Nanobody design against ribosomal protein L7/L12

The target is ribosomal protein L7/L12 from Allokutzneria, possibly a single domain of it: MKIVPEGCDEFDVILLDAPGPRTPTLRIIREVTGWSIAEAREKIDNTPVLLLEATRKWRADQLKRRLADVGAKAEVRASE

The starting nanobody, numbered sequentially along its chain: EVQLVESGGGLVQAGGSLRLSCAASGRTNIIKAMGWFRQAPGKERTFVARISWLSGVTYYADSVKGRFTISRDNAKNTVYLQMNSLKPEDTAIYYCAAKGILVGGGTYDYWGQGTQVTVSS

This is the structural model for those sequences.
Amino acid sequence: MKIVPEGCDEFDVILLDAPGPRTPTLRIIREVTGWSIAEAREKIDNTPVLLLEATRKWRADQLKRRLADVGAKAEVRASE
Amino acid sequence: EVQLVESGGGLVQAGGSLRLSCAASGRTNIIKAMGWFRQAPGKERTFVARISWLSGVTYYADSVKGRFTISRDNAKNTVYLQMNSLKPEDTAIYYCAAKGILVGGGTYDYWGQGTQVTVSS
Repeated sequence: MKIVPEGCDEFDVILLDAPGPRTPTLRIIREVTGWSIAEAREKIDNTPVLLLEATRKWRADQLKRRLADVGAKAEVRASE
Repeated sequence: EVQLVESGGGLVQAGGSLRLSCAASGRTNIIKAMGWFRQAPGKERTFVARISWLSGVTYYADSVKGRFTISRDNAKNTVYLQMNSLKPEDTAIYYCAAKGILVGGGTYDYWGQGTQVTVSS
């Protein structure tokens, strides 16, 4: 039997803006989404866009920090 | 803004099938989920089905489980509702709805004009 963790709150990560260098931002986004380079480029040009849905808080926060380190702005929101 | 246009409604005999479509246009990058609601005459609008845009996870109202299937074609920004084994109680106006990625809570921000489904005995 699998134990359901306490605090099964889930979070979304939304890319709000990516004004910084494209290559590092694309690399991070493709790593977490699995998108092709072409799809990731289109998404960066059409913010806001959902990057992760219903993930753990620590993973959402980590992605937000990684994006901030390369000049991209993201928001972590409770998933619904 | 996002615009939603439903199609595929009509008259069908009990036991029959219909497929509804909902095409989204405009700022479709902000869509998190799309779904179907229905409203019978004199009744409140009720949830039917939804599909998450990114993950494809589906949810159904108990009254339609096993009979209705929601699906999506992200390339066409379109969702479908396949309705099988239709019953007279499924008679309603069916509304497509979309939830935006920046909206909190369980609210749906965008609504179509609706398409009539009538199931005769």

All structures and binding effects here are computed predictions, and none is an experimental measurement.

Variant 1. How does the starting nanobody respond to p.Asn29Tyr in CDR1 with p.Ser52Ala in CDR2? Result: The pair is predicted to be severely damaging, leaving no reliable binding arrangement. Asn29 originally hydrogen-bonds to the backbone of target Asn46 and Pro48, and Ser52 to target Glu53. Tyrosine may be too bulky to substitute, and alanine lacks serine's hydroxyl.

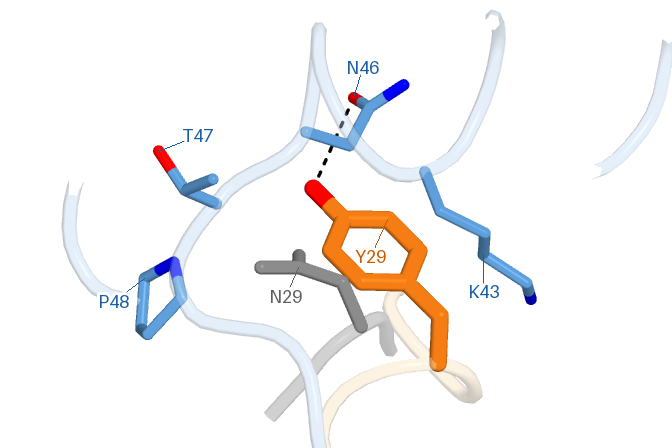
p.Asn29Tyr beside target Asn46 and Pro48, with the old side chain gray, the new one orange and target residues blue. Here and below, any dashes link polar atoms that lie close in one sampled model; only those that persist from model to model count as bonds in the text.

Variant 2. What follows from p.Leu102Glu and p.Gly106Asn, both in CDR3? Result: Severe damage is predicted, and the nanobody's placement becomes uncertain. Leu102 rests against target Ile14 and Pro48, whereas Gly106 only grazes target Glu80. A charge on that nonpolar patch is the likelier problem.

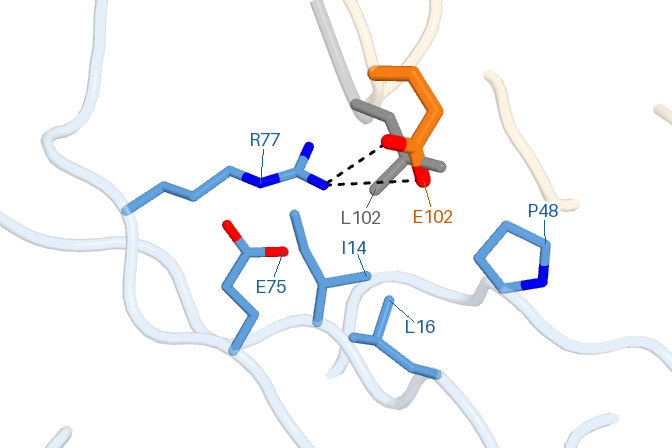
p.Leu102Glu with target Ile14, Pro48 and Arg77.

Variant 3. What happens when p.Leu54Tyr in CDR2 joins p.Ile101Thr and p.Val103Ile in CDR3? Result: This set is predicted to be severely damaging, with no dependable complex. Leu54 normally covers target Leu50 and Leu52, while Ile101 nestles among target Ile14, Pro48, Val49 and Leu50. Val103 is peripheral, so changing shape and polarity at the other sites probably matters more.

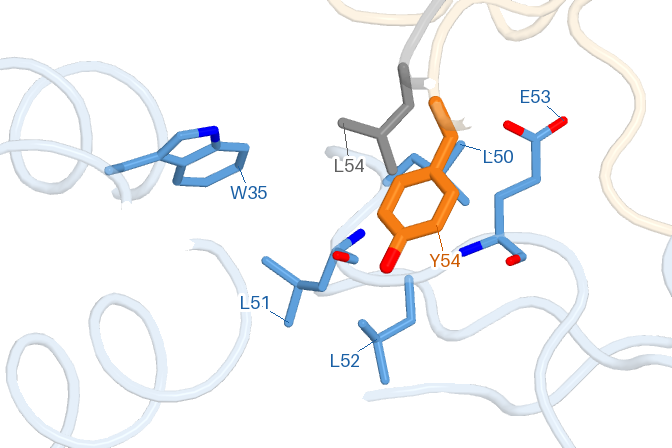
p.Leu54Tyr, superimposed on the earlier design's pose, near target Leu50 and Leu52.

Variant 4. How do p.Ser52Arg and p.Val57Ile in CDR2 fare? Result: They are predicted to be damaging, and the docking is unreliable. Val57 has no lasting target contact, which points toward position 52. Arginine complements target Glu53 in charge but may be too long for serine's place.

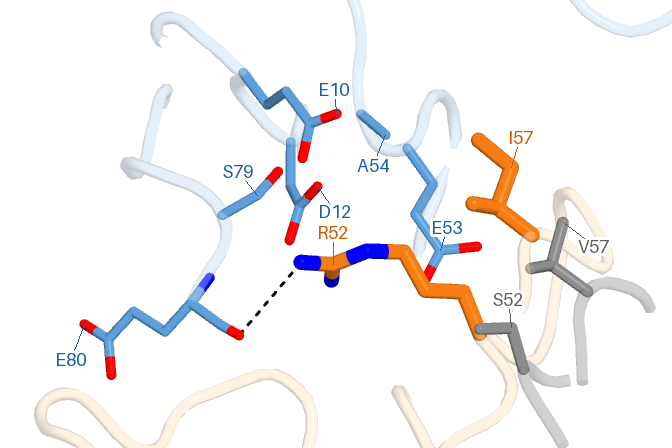
p.Ser52Arg and p.Val57Ile with target Glu10, Glu53 and Glu80.

Variant 5. What is the effect of p.Asn29Leu with p.Ser52Ala? Result: The prediction is severely damaging, without a convincing bound position. Leucine approximates asparagine's size, but its side chain cannot hydrogen-bond to the target backbone. Because Ala52 also appears in variant 1, neither result isolates position 29.

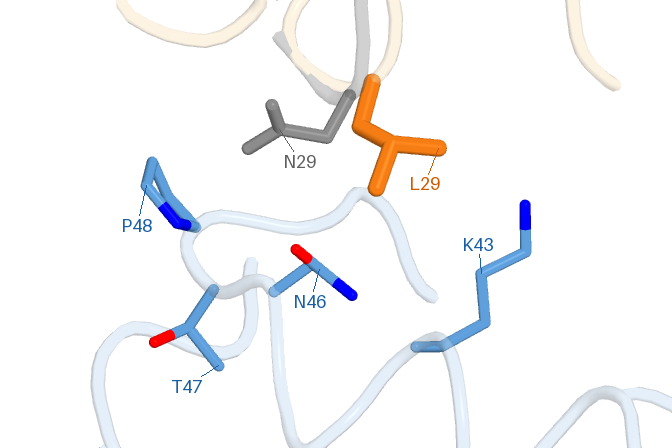
p.Asn29Leu near target Asn46, Thr47 and Pro48.

Variant 6. What do p.Ile30Leu in CDR1 and p.Val103Ser in CDR3 do? Result: They are predicted to be advantageous, and both carry forward in the new running best. Leu30 keeps the contact with target Pro48, and Ser103, like valine, only brushes target Arg77. Neighboring Leu102 now leans against Arg77, suggesting that CDR3 settles more closely.

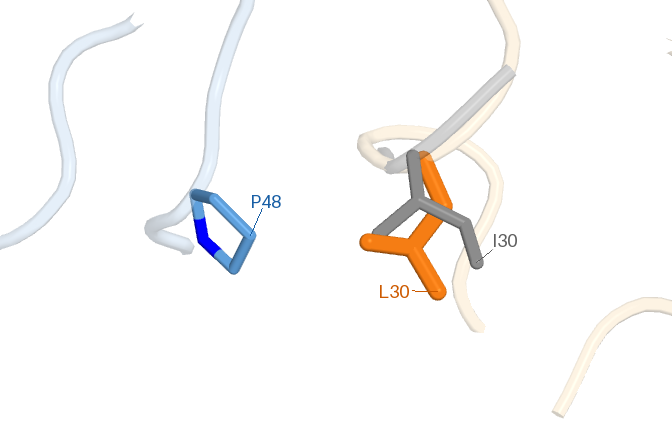
p.Ile30Leu beside target Pro48.

Variant 7. How does p.Ser52Arg with p.Leu102Gln compare with the running best? Result: The combination is predicted to be severely damaging. Arg52 trades serine's hydrogen bond for salt bridges to target Glu10 and Glu80. Gln102 hydrogen-bonds to target Glu75 but gives up leucine's packing against target Ile14 and Arg77. Ile101 also leaves target Leu50. The polar gains apparently cannot repay the lost nonpolar fit.

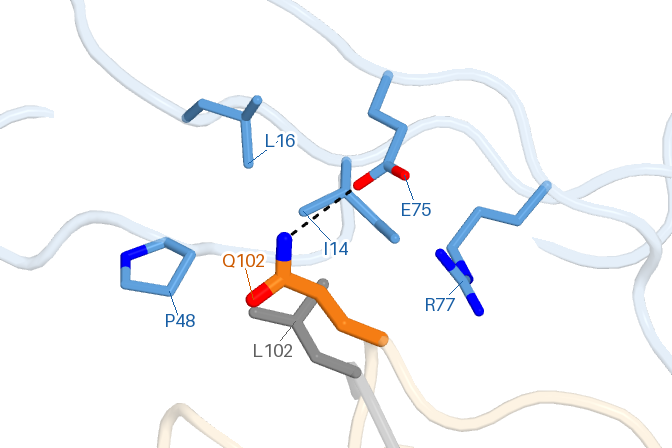
p.Leu102Gln with target Ile14, Glu75 and Arg77.

Variant 8. What comes of p.Arg27His in CDR1 with p.Ser52Asp? Result: A damaging effect is predicted. His27 loses arginine's faint contact with target Thr47 and Pro48. Asp52 places a negative charge beside target Glu53, plausibly turning a hydrogen bond into repulsion. Lys32 also slips from target Glu53, and Ile101 from target Leu50.

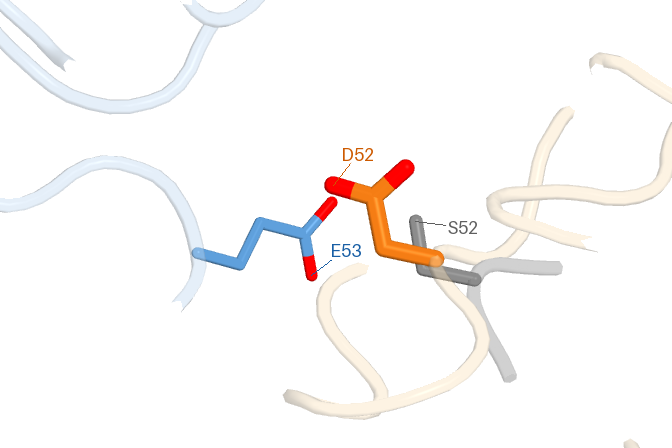
p.Ser52Asp next to target Glu53.

Variant 9. How does the nanobody take p.Asn29Asp with p.Leu102Pro? Result: These replacements are predicted to be severely damaging, and no trustworthy complex emerges. Aspartate lacks asparagine's side-chain hydrogen-bond donor. Proline shortens the nonpolar reach toward target Ile14 and has no backbone NH, possibly disrupting the main-chain bond to target Arg77.

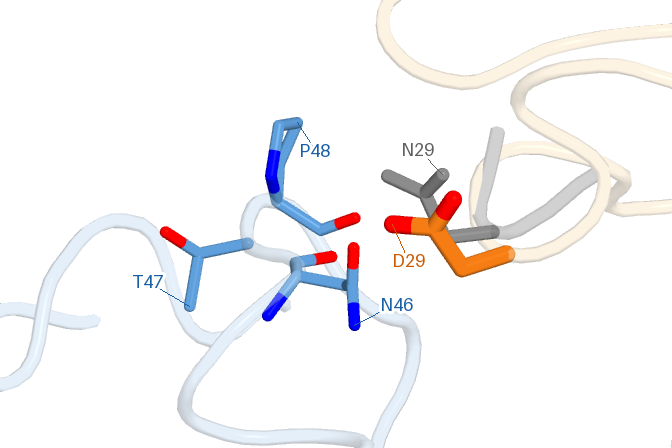
p.Asn29Asp, overlaid on the earlier design's pose, near target Asn46 and Pro48.

Variant 10. What does p.Arg27Tyr do alongside p.Leu54Ile? Result: This variant is predicted to be damaging. Tyr27 drops the light contact with target Thr47 and Pro48, while Ile54 retains target Leu50 and Leu52 and adds Glu53. These modest shifts do not clearly explain the decline.

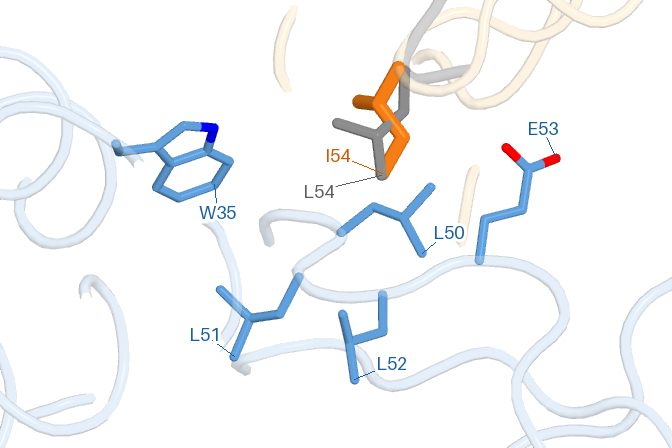
p.Leu54Ile with target Leu50, Leu52 and Glu53.

Variant 11. What about p.Arg27Leu, p.Leu54Ile and p.Ile101Val together? Result: The trio is predicted to be severely damaging, with the binding geometry unresolved. Ile54 still allows a defined complex in variant 10, so suspicion falls on Leu27 or Val101. Valine, a carbon smaller, may underfill the site between target Ile14 and Leu50.

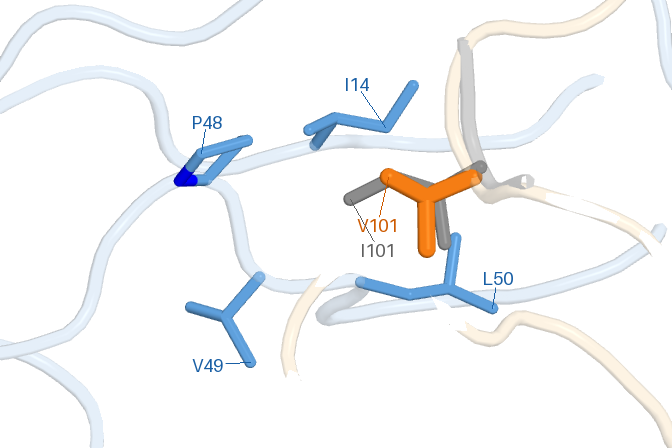
p.Ile101Val among target Ile14, Pro48, Val49 and Leu50.

Variant 12. How do p.Leu30Trp in CDR1 and p.Gly105Tyr in CDR3 perform? Result: They are predicted to be damaging. Trp30 still meets target Pro48, and Tyr105 keeps glycine's backbone hydrogen bond to target Glu80 while also lying against it. Nanobody Arg50 and Lys99 gain contacts with Glu80 too. The contacts leave the setback unexplained.

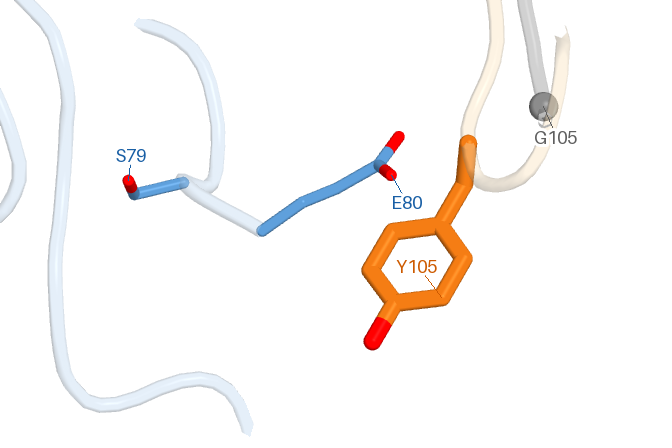
p.Gly105Tyr beside target Ser79 and Glu80.

Variant 13. What follows from p.Gly104Arg and p.Gly105Pro in CDR3? Result: The prediction is advantageous, and both replacements enter the running best. Position 104 remains marginal to target Arg77, and Pro105 swaps a backbone hydrogen bond for packing against target Glu80. Arg50 gains a hydrogen bond to Glu80's backbone, and Ser55's backbone gains one to target Glu53. Replacing flexible glycines may steady the loop.

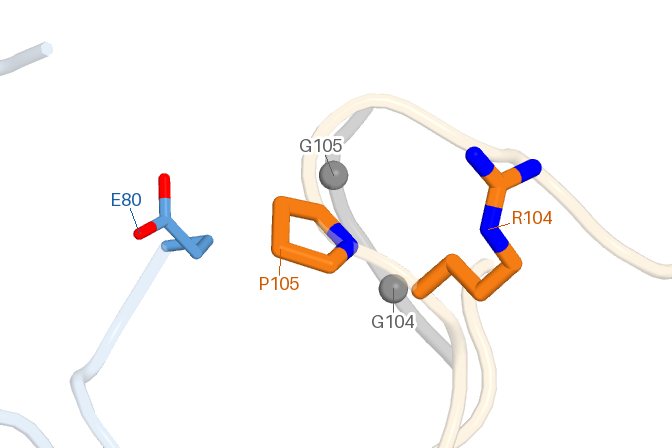
p.Gly105Pro and p.Gly104Arg with target Glu80.

Variant 14. What is the effect of p.Arg50Met with p.Ser52Arg in CDR2? Result: Severe damage is predicted. Met50 loses the bond to target Glu80's backbone. Arg52 takes it over and forms salt bridges with target Glu10 and Glu53, yet Lys32 leaves Glu53 and Ile101 leaves target Leu50. Variants 7 and 8 share those losses, suggesting that larger, charged residues at 52 unsettle the surrounding interface.

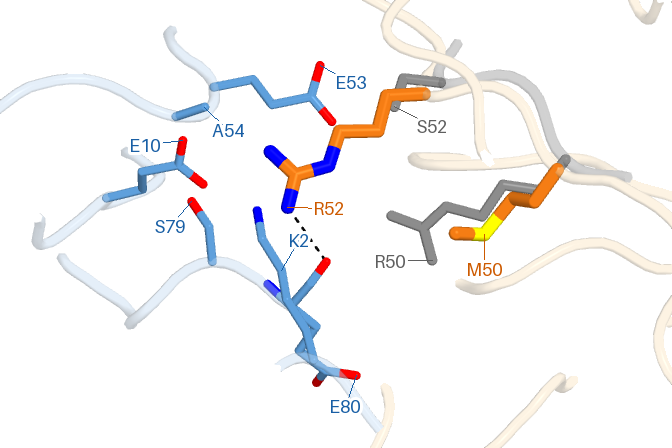
p.Ser52Arg and p.Arg50Met with target Glu10, Glu53 and Glu80.

Variant 15. How does p.Leu54Val fare with p.Lys99Phe and p.Pro105Gly in CDR3? Result: The set is predicted to be damaging. Shorter Val54 keeps target Leu50 but misses Leu52, and Ser55 loses its backbone bond to target Glu53. Phe99 still touches target Glu80, without lysine's complementary charge. Gly105 regains its backbone bond to Glu80 but presumably loosens the loop.

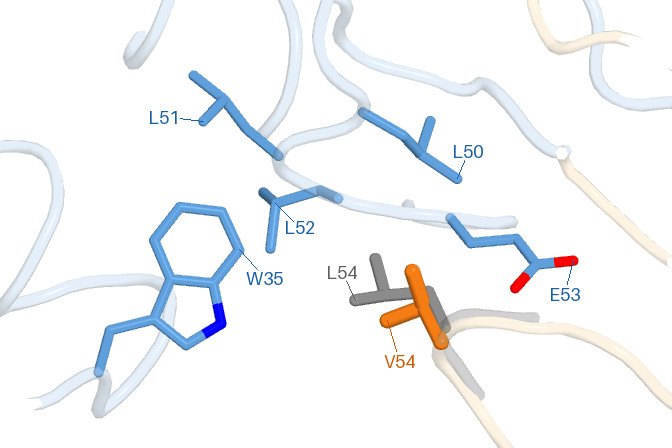
p.Leu54Val near target Leu50 and Leu52.

Variant 16. What happens with p.Leu30Ala, p.Arg50Lys and p.Ile101Phe? Result: Together they are predicted to be severely damaging, giving no credible docked structure. Alanine offers less surface to target Pro48, lysine may not reproduce arginine's bond to target Glu80, and phenylalanine may crowd the site beside target Ile14. Their shares cannot be separated.

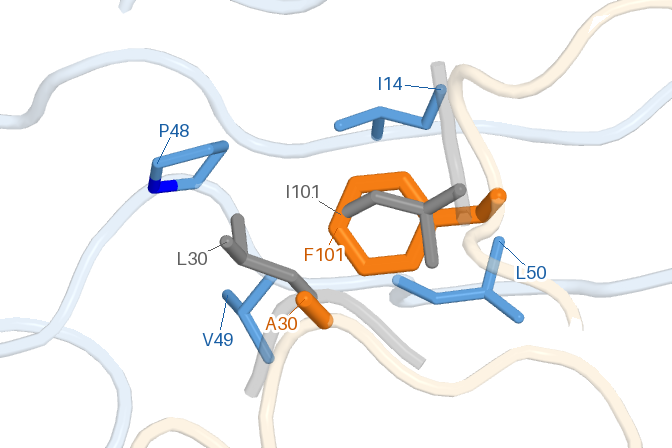
p.Ile101Phe and p.Leu30Ala with target Ile14, Pro48 and Leu50.

Variant 17. What do p.Met34Ile in CDR1, p.Ser55Thr in CDR2 and p.Leu102Phe do? Result: This combination is predicted to be advantageous and becomes the running best. Position 34 stays clear of the target, Thr55 gives up serine's hydrogen bonding to target Glu53, and Arg50 releases target Glu80. Phe102 preserves leucine's contacts with target Ile14, Pro48 and Arg77 and extends to Leu16. That broader nonpolar coverage is the likeliest benefit.

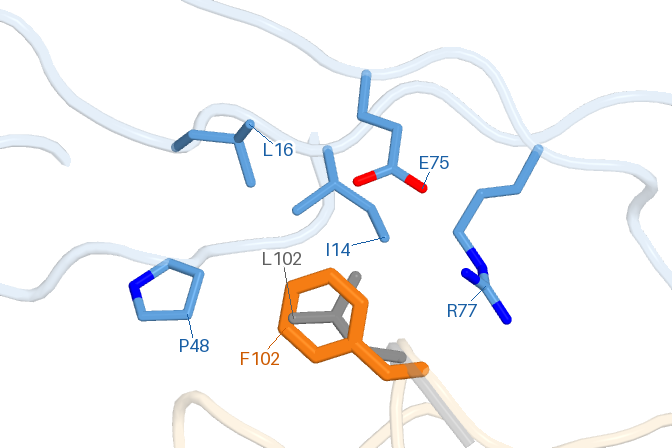
p.Leu102Phe with target Ile14, Leu16, Pro48 and Arg77.

Variant 18. How do p.Leu30Tyr, p.Leu54Ala and p.Phe102Tyr compare with the running best? Result: They are predicted to be severely damaging, and the nanobody cannot be placed with confidence. Alanine strips away most of the side chain touching target Trp35, Leu50 and Leu52. The tyrosines add bulk and polarity near target Pro48 and Leu16, which may also contribute.

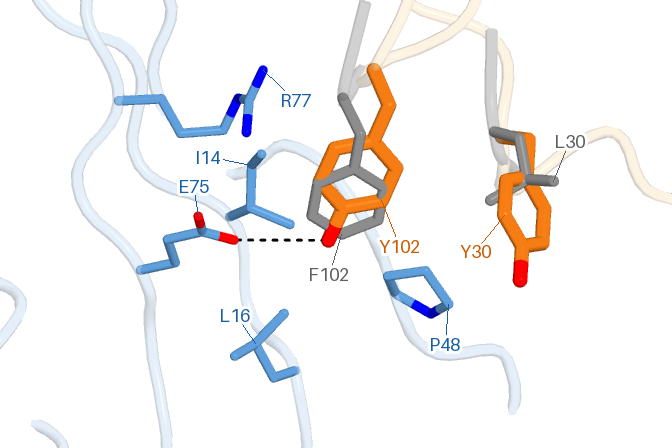
p.Phe102Tyr and p.Leu30Tyr with target Ile14, Leu16 and Pro48.

The best design overall is variant 17, which carries p.Ile30Leu, p.Met34Ile, p.Ser55Thr, p.Leu102Phe, p.Val103Ser, p.Gly104Arg and p.Gly105Pro. It has a confidently modelled interface and is predicted to be far better than the start.

Its sequence: EVQLVESGGGLVQAGGSLRLSCAASGRTNLIKAIGWFRQAPGKERTFVARISWLTGVTYYADSVKGRFTISRDNAKNTVYLQMNSLKPEDTAIYYCAAKGIFSRPGTYDYWGQGTQVTVSS

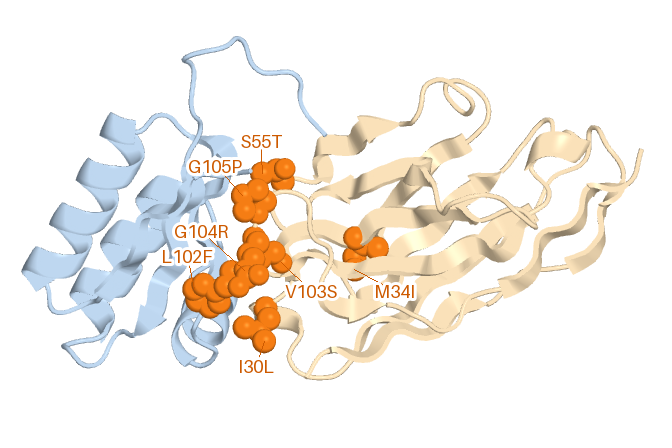
The whole final complex, with the target pale blue, the nanobody pale orange and side chains that differ from the start as orange spheres.

Against this target, the predictions favor a closely fitted nonpolar core. Nanobody Ile101 and Phe102 cover the patch around target Ile14, Leu16, Pro48 and Leu50, flanked by Leu30 at target Pro48 and Leu54 at target Trp35, Leu50 and Leu52. Around this core, they favor Asn29's amide against the target backbone, Ser52's small hydroxyl at target Glu53, and Lys32's positive charge, never varied here, between target Asp12 and Glu80. The backbone at nanobody positions 102 and 103 hydrogen-bonds to target Arg77, while Lys99 and Pro105 rest against target Glu80.

The predictions disfavor alanine or charged residues at 52, polar residues or proline at 102, bulky aromatics at 30, and departures from Asn29, Leu54 or Ile101. Every variant combines replacements, so these individual preferences remain inferences. Extra salt bridges and hydrogen bonds do not rescue a design that loses its nonpolar fit in these models.